# Tuning a helical minibinder against an FMN-binding domain protein

The starting design is a 74-residue helical minibinder set against an FMN-binding domain-containing protein from Marinifilaceae. Its second helix supplies most of the interface, with the third and fourth helices and adjoining loops reaching neighbouring patches. All structures and binding effects described here are computed predictions, not measurements.

The target sequence, possibly one domain of the full protein: MKRLRDIIRIVTILVLISGTFATKASDFPKSIQKKIDKEIQKTFTFEDLTMDEIDNLNLDSFNCEGVRDLRLSALKVSNKLIGFACFASSKGKNDFFDYMIVFNEKIEIQKVVVLIYRSSYGGEIMAKSWLNQFEGKVRGEEMEFGKDIDGISGATISAPSMAKGVKSISLLLSELKAKGKI

The starting binder: MSEILEQFRKQVDDAEDVPDLYDAWVEIQAEFGLTEEDAEEVFGGVAEMDEEEQVAVIRGQLRAILARIEEEQQ

Here is the predicted structure of the unmutated complex.
């Protein structure tokens, strides 16, 4: 189960990184691929944007609590780094949900998007009004659920889970950037 | 016809994507005390659809909920 999920995610990320899709599209849900492309285009409106997976790090070894399948890609325009796309999963009430965090080159959060939500319970974390609370934040700072990040009715498990995940990822990537690893 | 119901209908009709529709859902849910059963009616099975179909289905279900609420106010 874990290895199959890793294989599926690796194939998904590789397709998105290329930006030019000579892909075996049968391996990816069409709706996921559309959503990723759309949200990155909304965030960075460059025509020649490319996505290159950063695979020389063992990101899962850093123990972001409650986060699984952490993947990172560099976003570039004409070989200039402009930001990062981070893909991760966190646990809701019944199932994991998958999300993307878009960062600029200084690891400031530009956008947070839920990509796959697998239950009718707790999907309120998809609301833009809730997700925009993360925008502009850095280094895991001011992202404490219940203090800095408000809860949302209907999402009593998924909202704190996601906030913890986003906070941990922001902190980790800021540390990696400071160390020159990304 | 309630002015708040008309505002929600416009918000639902104007929504461009799933996050917009979730913004509308959260406000409608809070205003009228909608339940987990209502959420299942709106969002059940939607995750298996592509985004265009998700938008269409969620919009339709929110419209149906608003119409039901309007009928109950009569």
């Amino acid at each position: 189960m874990k290895r199959l999920r890793d294989i599926i995610r690796i194939v998904t990320i590789l397709v998105l990184i290329s930006g030019t899709f000579a892909t075996k599209a049968s391996d990816f849900p069409k709706s996921i691929q559309k959503k990723i492309d759309k949200e990155i285009q909304k965030t960075f409106t460059f025509e020649d944007l490319t996505m290159d997976e950063i695979d020389n790090l063992n990101l899962d070894s850093f123990n972001c609590e409650g986060v699984r399948d952490l993947r990172l890609s560099a976003l570039k325009v004409s070989n200039k780094l402009i930001g990062f796309a981070c893909f991760a999963s966190s646990k809701g009430k019944n199932d994991f949900f998958d999300y993307m965090i878009v960062f600029n080159e200084k690891i400031e959060i530009q956008k947070v998007v839920v990509l796959i939500y697998r239950s009718s319970y707790g999907g309120e974390i998809m609301a833009k009004s809730w997700l925009n609370q993360f925008e502009g934040k850095v280094r895991g700072e001011e992202m404490e659920f219940g203090k800095d990040i408000d809860g949302i009715s209907g999402a009593t498990i998924s909202a704190p889970s996601m906030a913890k995940g986003v906070k941990s990822i922001s902190l980790l990537l800021s540390e990696l950037k400071a160390k020159g690893k990304i | 016809m309630s002015e708040i119901l008309e505002q929600f209908r416009k918000q639902v009709d104007d929504a461009e994507d799933v996050p917009d529709l979730y913004d509308a859902w959260v406000e409608i849910q809070a205003e009228f005390g909608l339940t987990e059963e209502d959420a299942e009616e709106v969002f059940g099975g939607v995750a298996e659809m592509d985004e265009e179909e998700q938008v269409a289905v969620i919009r339709g279900q929110l419209r149906a909920i608003l119409a039901r609420i309007e009928e109950e106010q009569q």

Helix 2 lies along the target from Gly123 to Ser129, while helix 3 meets target Ser120 and Tyr121. Binder Asp17, Asp50 and Glu51 face a lysine-rich target helix running from Lys30 to Lys42. Each variant is built on, and compared with, the current lead, meaning the best design so far.

## Helix 2 and the edge of helix 3

F43Y adds a hydroxyl to binder Phe43, which only grazes target Ser120 from helix 3. The model finds this variant far less likely to bind. It yields no reliable pose, and so slight an original contact does not explain why.

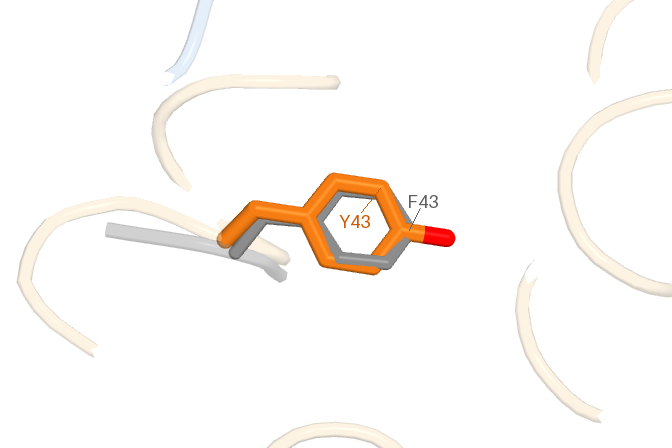
F43Y, with the old side chain gray and the new one orange; target residues, blue in these close-ups, are too distant to appear here. Only one of the repeated predictions is pictured each time, with dashes for its possible hydrogen bonds; a bond that most other predictions lack is treated as absent in the text.

Y22F removes the hydroxyl from binder Tyr22, which rests against target Gly123, Glu124, Met126 and Ala127. Predicted binding becomes far less likely, again without a dependable pose. The hydroxyl appears to matter, although it has no evident hydrogen-bond partner on the target.

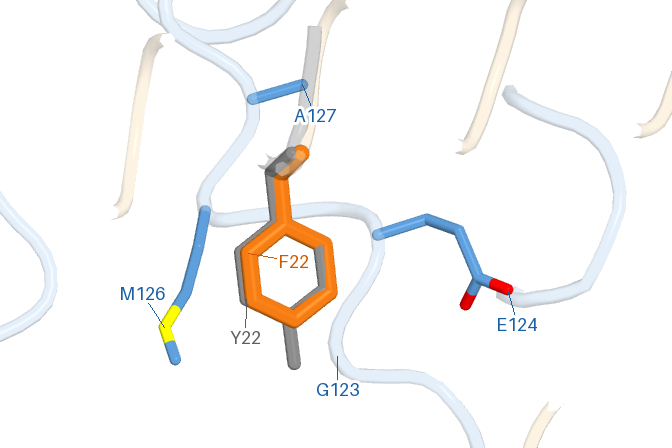
Y22F beside target Gly123, Glu124, Met126 and Ala127.

P19E replaces a proline near the start of helix 2 that leans on target Lys128. By the model, this variant is less likely to bind. Glu19 keeps that contact and adds a salt bridge to target Lys35, which apparently does not repay some other cost, perhaps the loss of proline's rigidity.

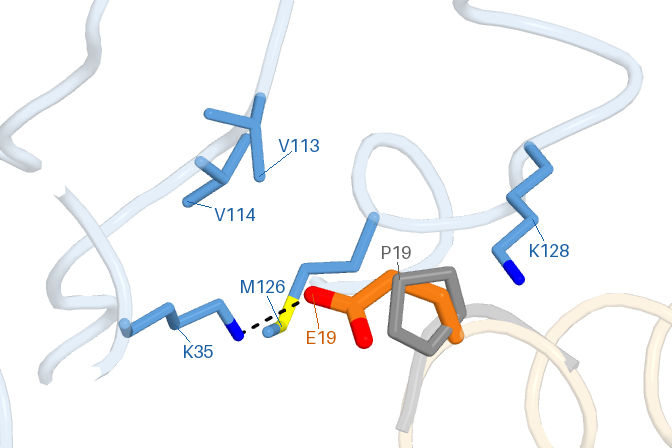
P19E with target Lys35, Met126 and Lys128 among its neighbours.

## The loop before helix 4 and positions off the interface

D50Y changes a binder loop aspartate that touches target Ser31. The variant is predicted to be more likely to bind and becomes the current lead. Tyr50 lies against both Ser31 and Lys34, probably because a broad ring can cover the hydrocarbon part of a lysine. Elsewhere, binder Pro19 gains a backbone-to-backbone hydrogen bond with target Lys128, binder Asp23 settles against target Ser129, and the backbone of binder Glu48 bonds to target Ser31.

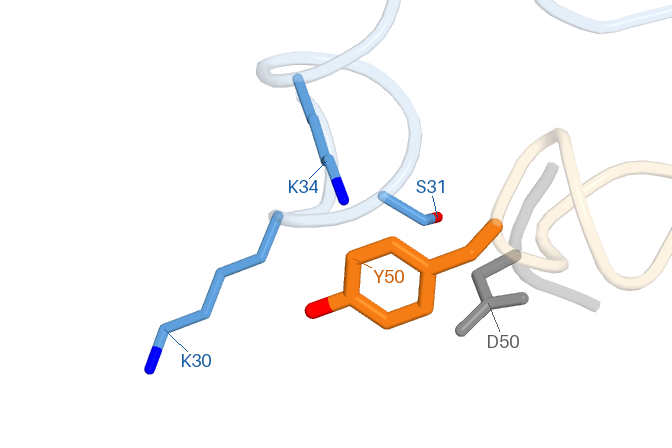
D50Y next to target Lys30, Ser31 and Lys34.

A30E puts an acid in place of a helix 2 alanine with no lasting target contact. Binding is far less likely in the model. Glu30 finds no partner either, but the binder shifts, gaining a contact with target Arg118 while losing the new backbone bond to Lys128 and packing at Ser129 and Ser120. The effect seems indirect.

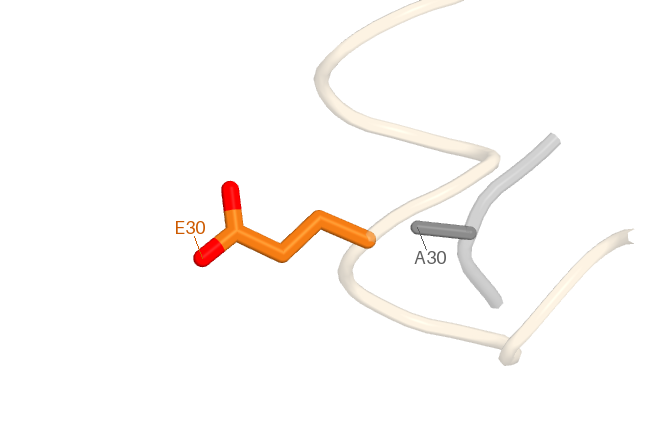
A30E, with no target residue near enough to draw.

F43Y is now tried on the Tyr50 lead, where binder Phe43 has no consistent contact with the target. Once more, the model makes it far less likely to bind. Tyr43 also stays out of the interface, so the cause may lie in the binder's own packing.

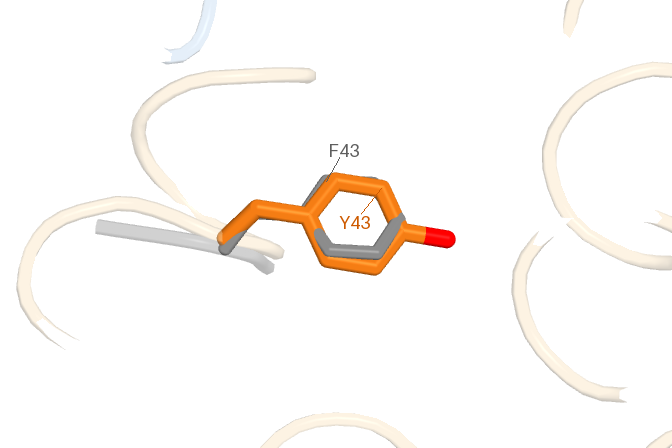
F43Y in the Tyr50 design, with no target residue in drawing range.

A56K gives a long, positive side chain to a helix 4 position that does not engage the target. The variant comes out less likely to bind, by the model. Lys56 forms no stable contact, yet the pose moves and sheds the same interactions as with A30E. Repulsion from the target's many lysines is one possible cause.

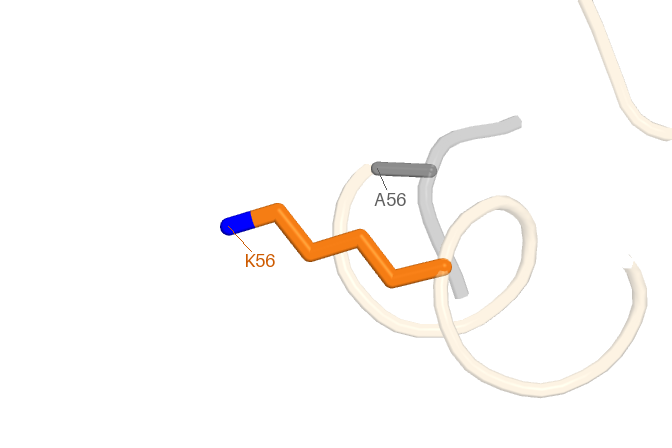
A56K, with no target residue close enough to show.

## The two ends of helix 2

P19E returns on the Tyr50 lead, where binder Pro19 both leans on target Lys128 and shares a backbone hydrogen bond with it. This time the model rates binding more likely, and P19E+D50Y becomes the current lead. Glu19 preserves both interactions and pairs with target Lys35, despite the nearby negative charge of target Glu39. Binder Tyr50 also reaches target Lys30, and binder Glu51 rests on Lys35. Only D50Y separates the two P19E variants, so the tyrosine may seat the binder where the glutamate pays off.

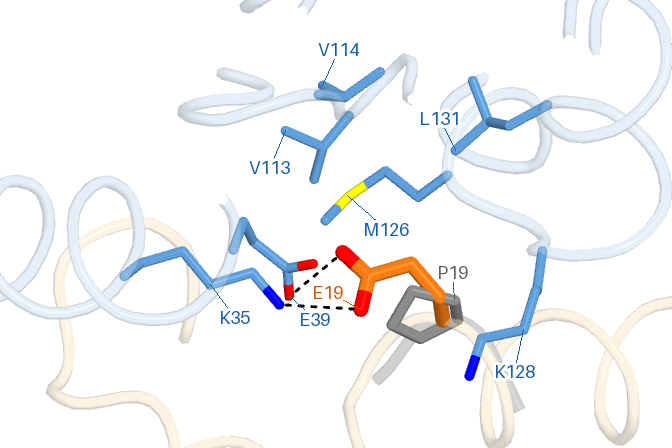
P19E in the Tyr50 design, near target Lys35, Glu39 and Lys128.

Q29K alters the other end of helix 2, where binder Gln29 hydrogen-bonds to the backbone of target Ser153. The predicted likelihood of binding rises, making P19E+Q29K+D50Y the current lead. Lys29 retains that bond and adds a salt bridge to target Glu124. Its amine probably suits this acidic spot by acting as both hydrogen-bond donor and countercharge.

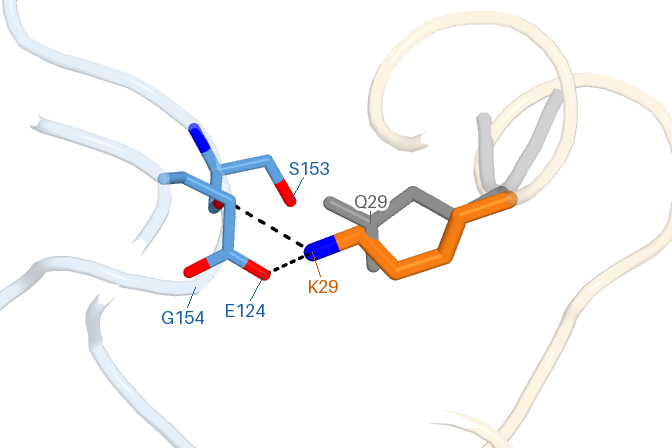
Q29K alongside target Glu124, Ser153 and Gly154.

## Around target Ser31 and Ser120

Y50E exchanges the binder ring lying on target Ser31 and Lys34 for an acid. The model judges this variant far less likely to bind. Glu50 hydrogen-bonds to Ser31 but forms no salt bridge with the nearby lysines, and binder Glu19 loses its backbone bond to target Lys128. With both aspartate and glutamate trailing tyrosine, surface coverage seems to count for more than charge here.

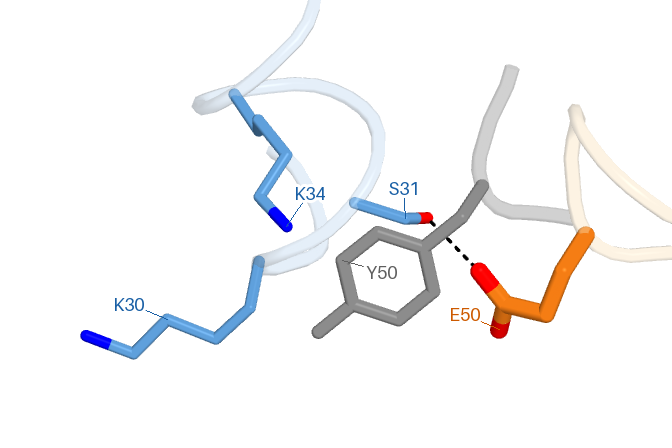
Y50E beside target Lys30, Ser31 and Lys34.

E48D shortens a binder loop residue whose backbone hydrogen-bonds to target Ser31. Binding is computed to be less likely. That bond survives, and binder Asp17 now sits near the like charge of target Glu39. This could contribute, but the local contacts offer no explanation.

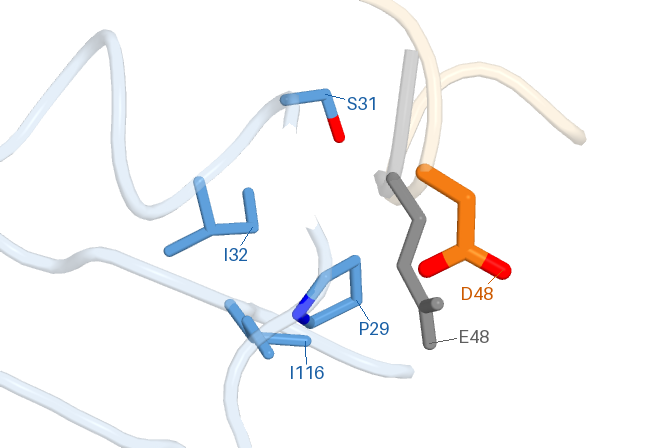
E48D with target Pro29, Ser31, Ile32 and Ile116.

E40D similarly shortens binder Glu40 in helix 3, which rests against target Ser120 and hydrogen-bonds to it. By the model, the variant is about as likely to bind, so the current lead stays. Asp40 loses the packing but keeps the hydrogen bond, suggesting that the extra length adds little.

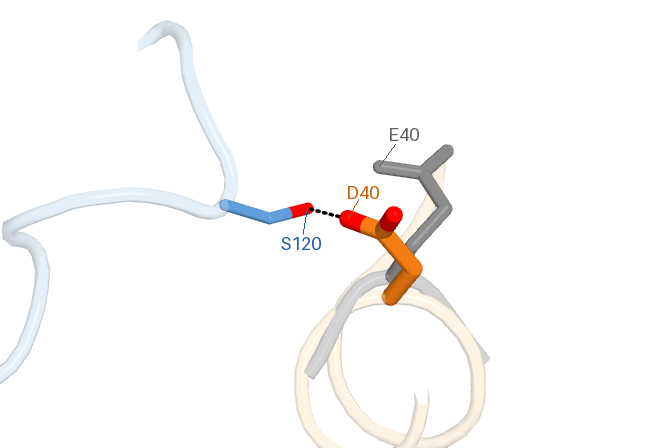
E40D next to target Ser120.

## Facing target Lys128, Lys35 and Lys38

D20K reverses the charge of binder Asp20, a helix 2 salt-bridge partner of target Lys128. The variant is far less likely to bind in the model, which cannot place it with confidence. Turning an attractive pair into facing positive charges is the probable reason.

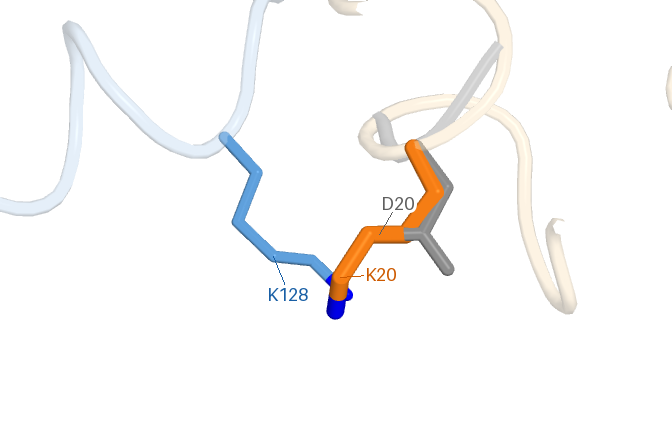
D20K laid onto the earlier design's pose, beside target Lys128.

E51M removes the charge from binder Glu51 in helix 4, which lies along target Lys35 and forms salt bridges with Lys35 and Lys38, close to Glu39. The modelled chance of binding drops sharply. Met51 still touches Lys35 but cannot pair with either charge, and binder Asp17 loses its bridge to target Lys42. Relief from Glu39 apparently does not compensate.

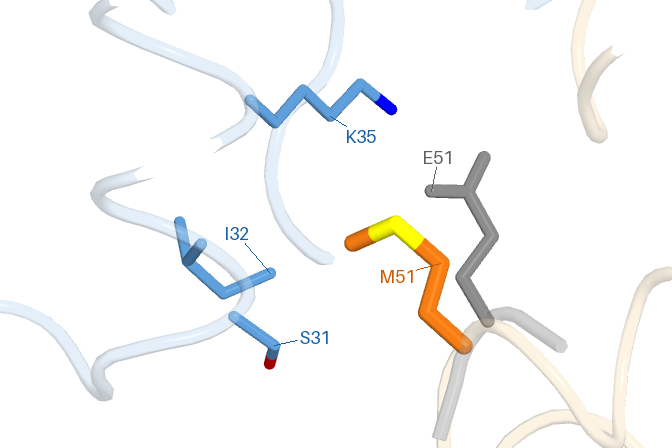
E51M near target Ser31, Ile32 and Lys35, with the old binder laid onto the new pose.

E19M neutralizes binder Glu19, which pairs with target Lys35 near Glu39 and holds Lys128 through packing and a backbone bond. By the model, binding becomes far less likely. Met19 keeps only the packing, and binder Asp17 loses its salt bridge to Lys128. Methionine offers neither glutamate's charge nor proline's rigidity, which may account for the result.

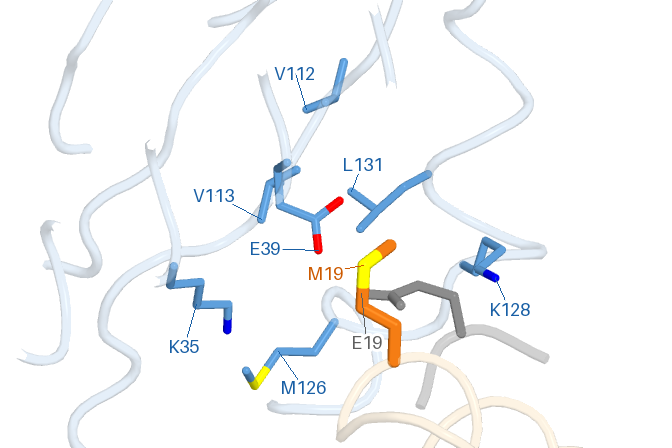
E19M among target residues including Lys35, Glu39 and Lys128.

E51L puts a branched hydrophobic side chain in place of binder Glu51, the partner of target Lys35 and Lys38. This variant, too, is predicted to be far less likely to bind. Leu51 nestles against target Ile32 and Lys35, but the salt bridges are gone. Taken with E51M, this suggests that packing cannot substitute for charge at this position.

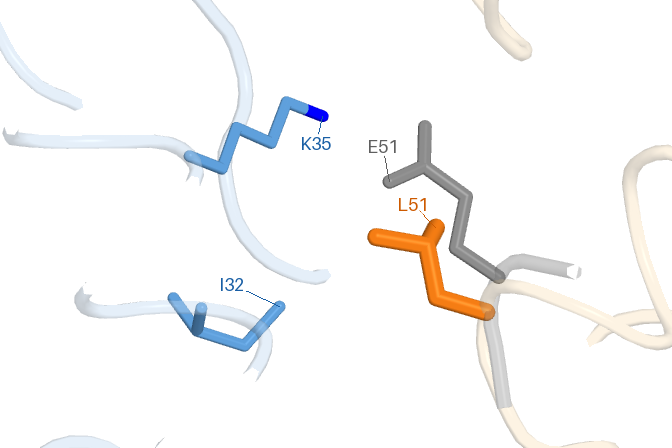
E51L beside target Ile32 and Lys35, with the old binder laid onto the new pose.

## The interface as a whole

The best design is P19E+Q29K+D50Y. By the model, it is far more likely to bind than the starting design, and its interface is predicted with confidence.

Its sequence: MSEILEQFRKQVDDAEDVEDLYDAWVEIKAEFGLTEEDAEEVFGGVAEMYEEEQVAVIRGQLRAILARIEEEQQ

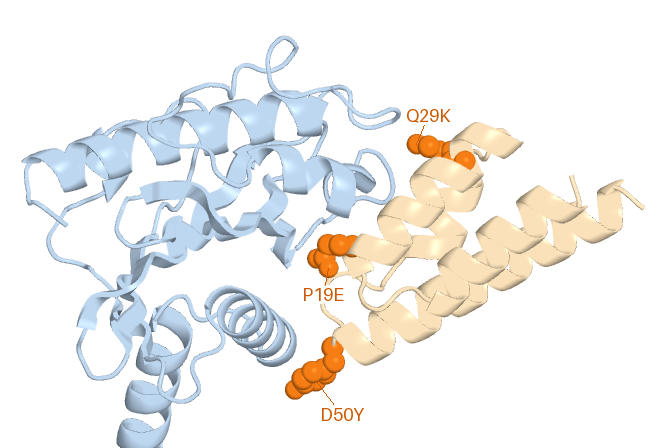
The final complex, with the target pale blue, the binder pale orange and the side chains changed by P19E+Q29K+D50Y as orange spheres.

The predictions favor charges matched to specific partners. Binder Asp17 pairs with target Lys42 and Lys128, Asp20 with Lys128, and Glu51 with Lys35 and Lys38. Binder Glu19 also pairs with Lys35, but helps only in the design carrying Tyr50. Opposite target Glu124 the preference reverses, favoring lysine at binder position 29.

They also favor tyrosine at binder position 22, over target Gly123, Met126 and Ala127, and at position 50, over Ser31 and Lys34. Position 40 accepts either acid as a hydrogen-bond partner for target Ser120. Binder Asp23, Trp25, Val26 and Glu36 fill out the modelled interface, though no variant tests them.

The predictions argue against reversing the charge at binder position 20, using hydrophobic replacements for Glu19 or Glu51, putting an acid at 50, removing the Tyr22 hydroxyl or shortening Glu48. Positions outside the interface also call for care, since A30E, F43Y and A56K all make predicted binding less likely.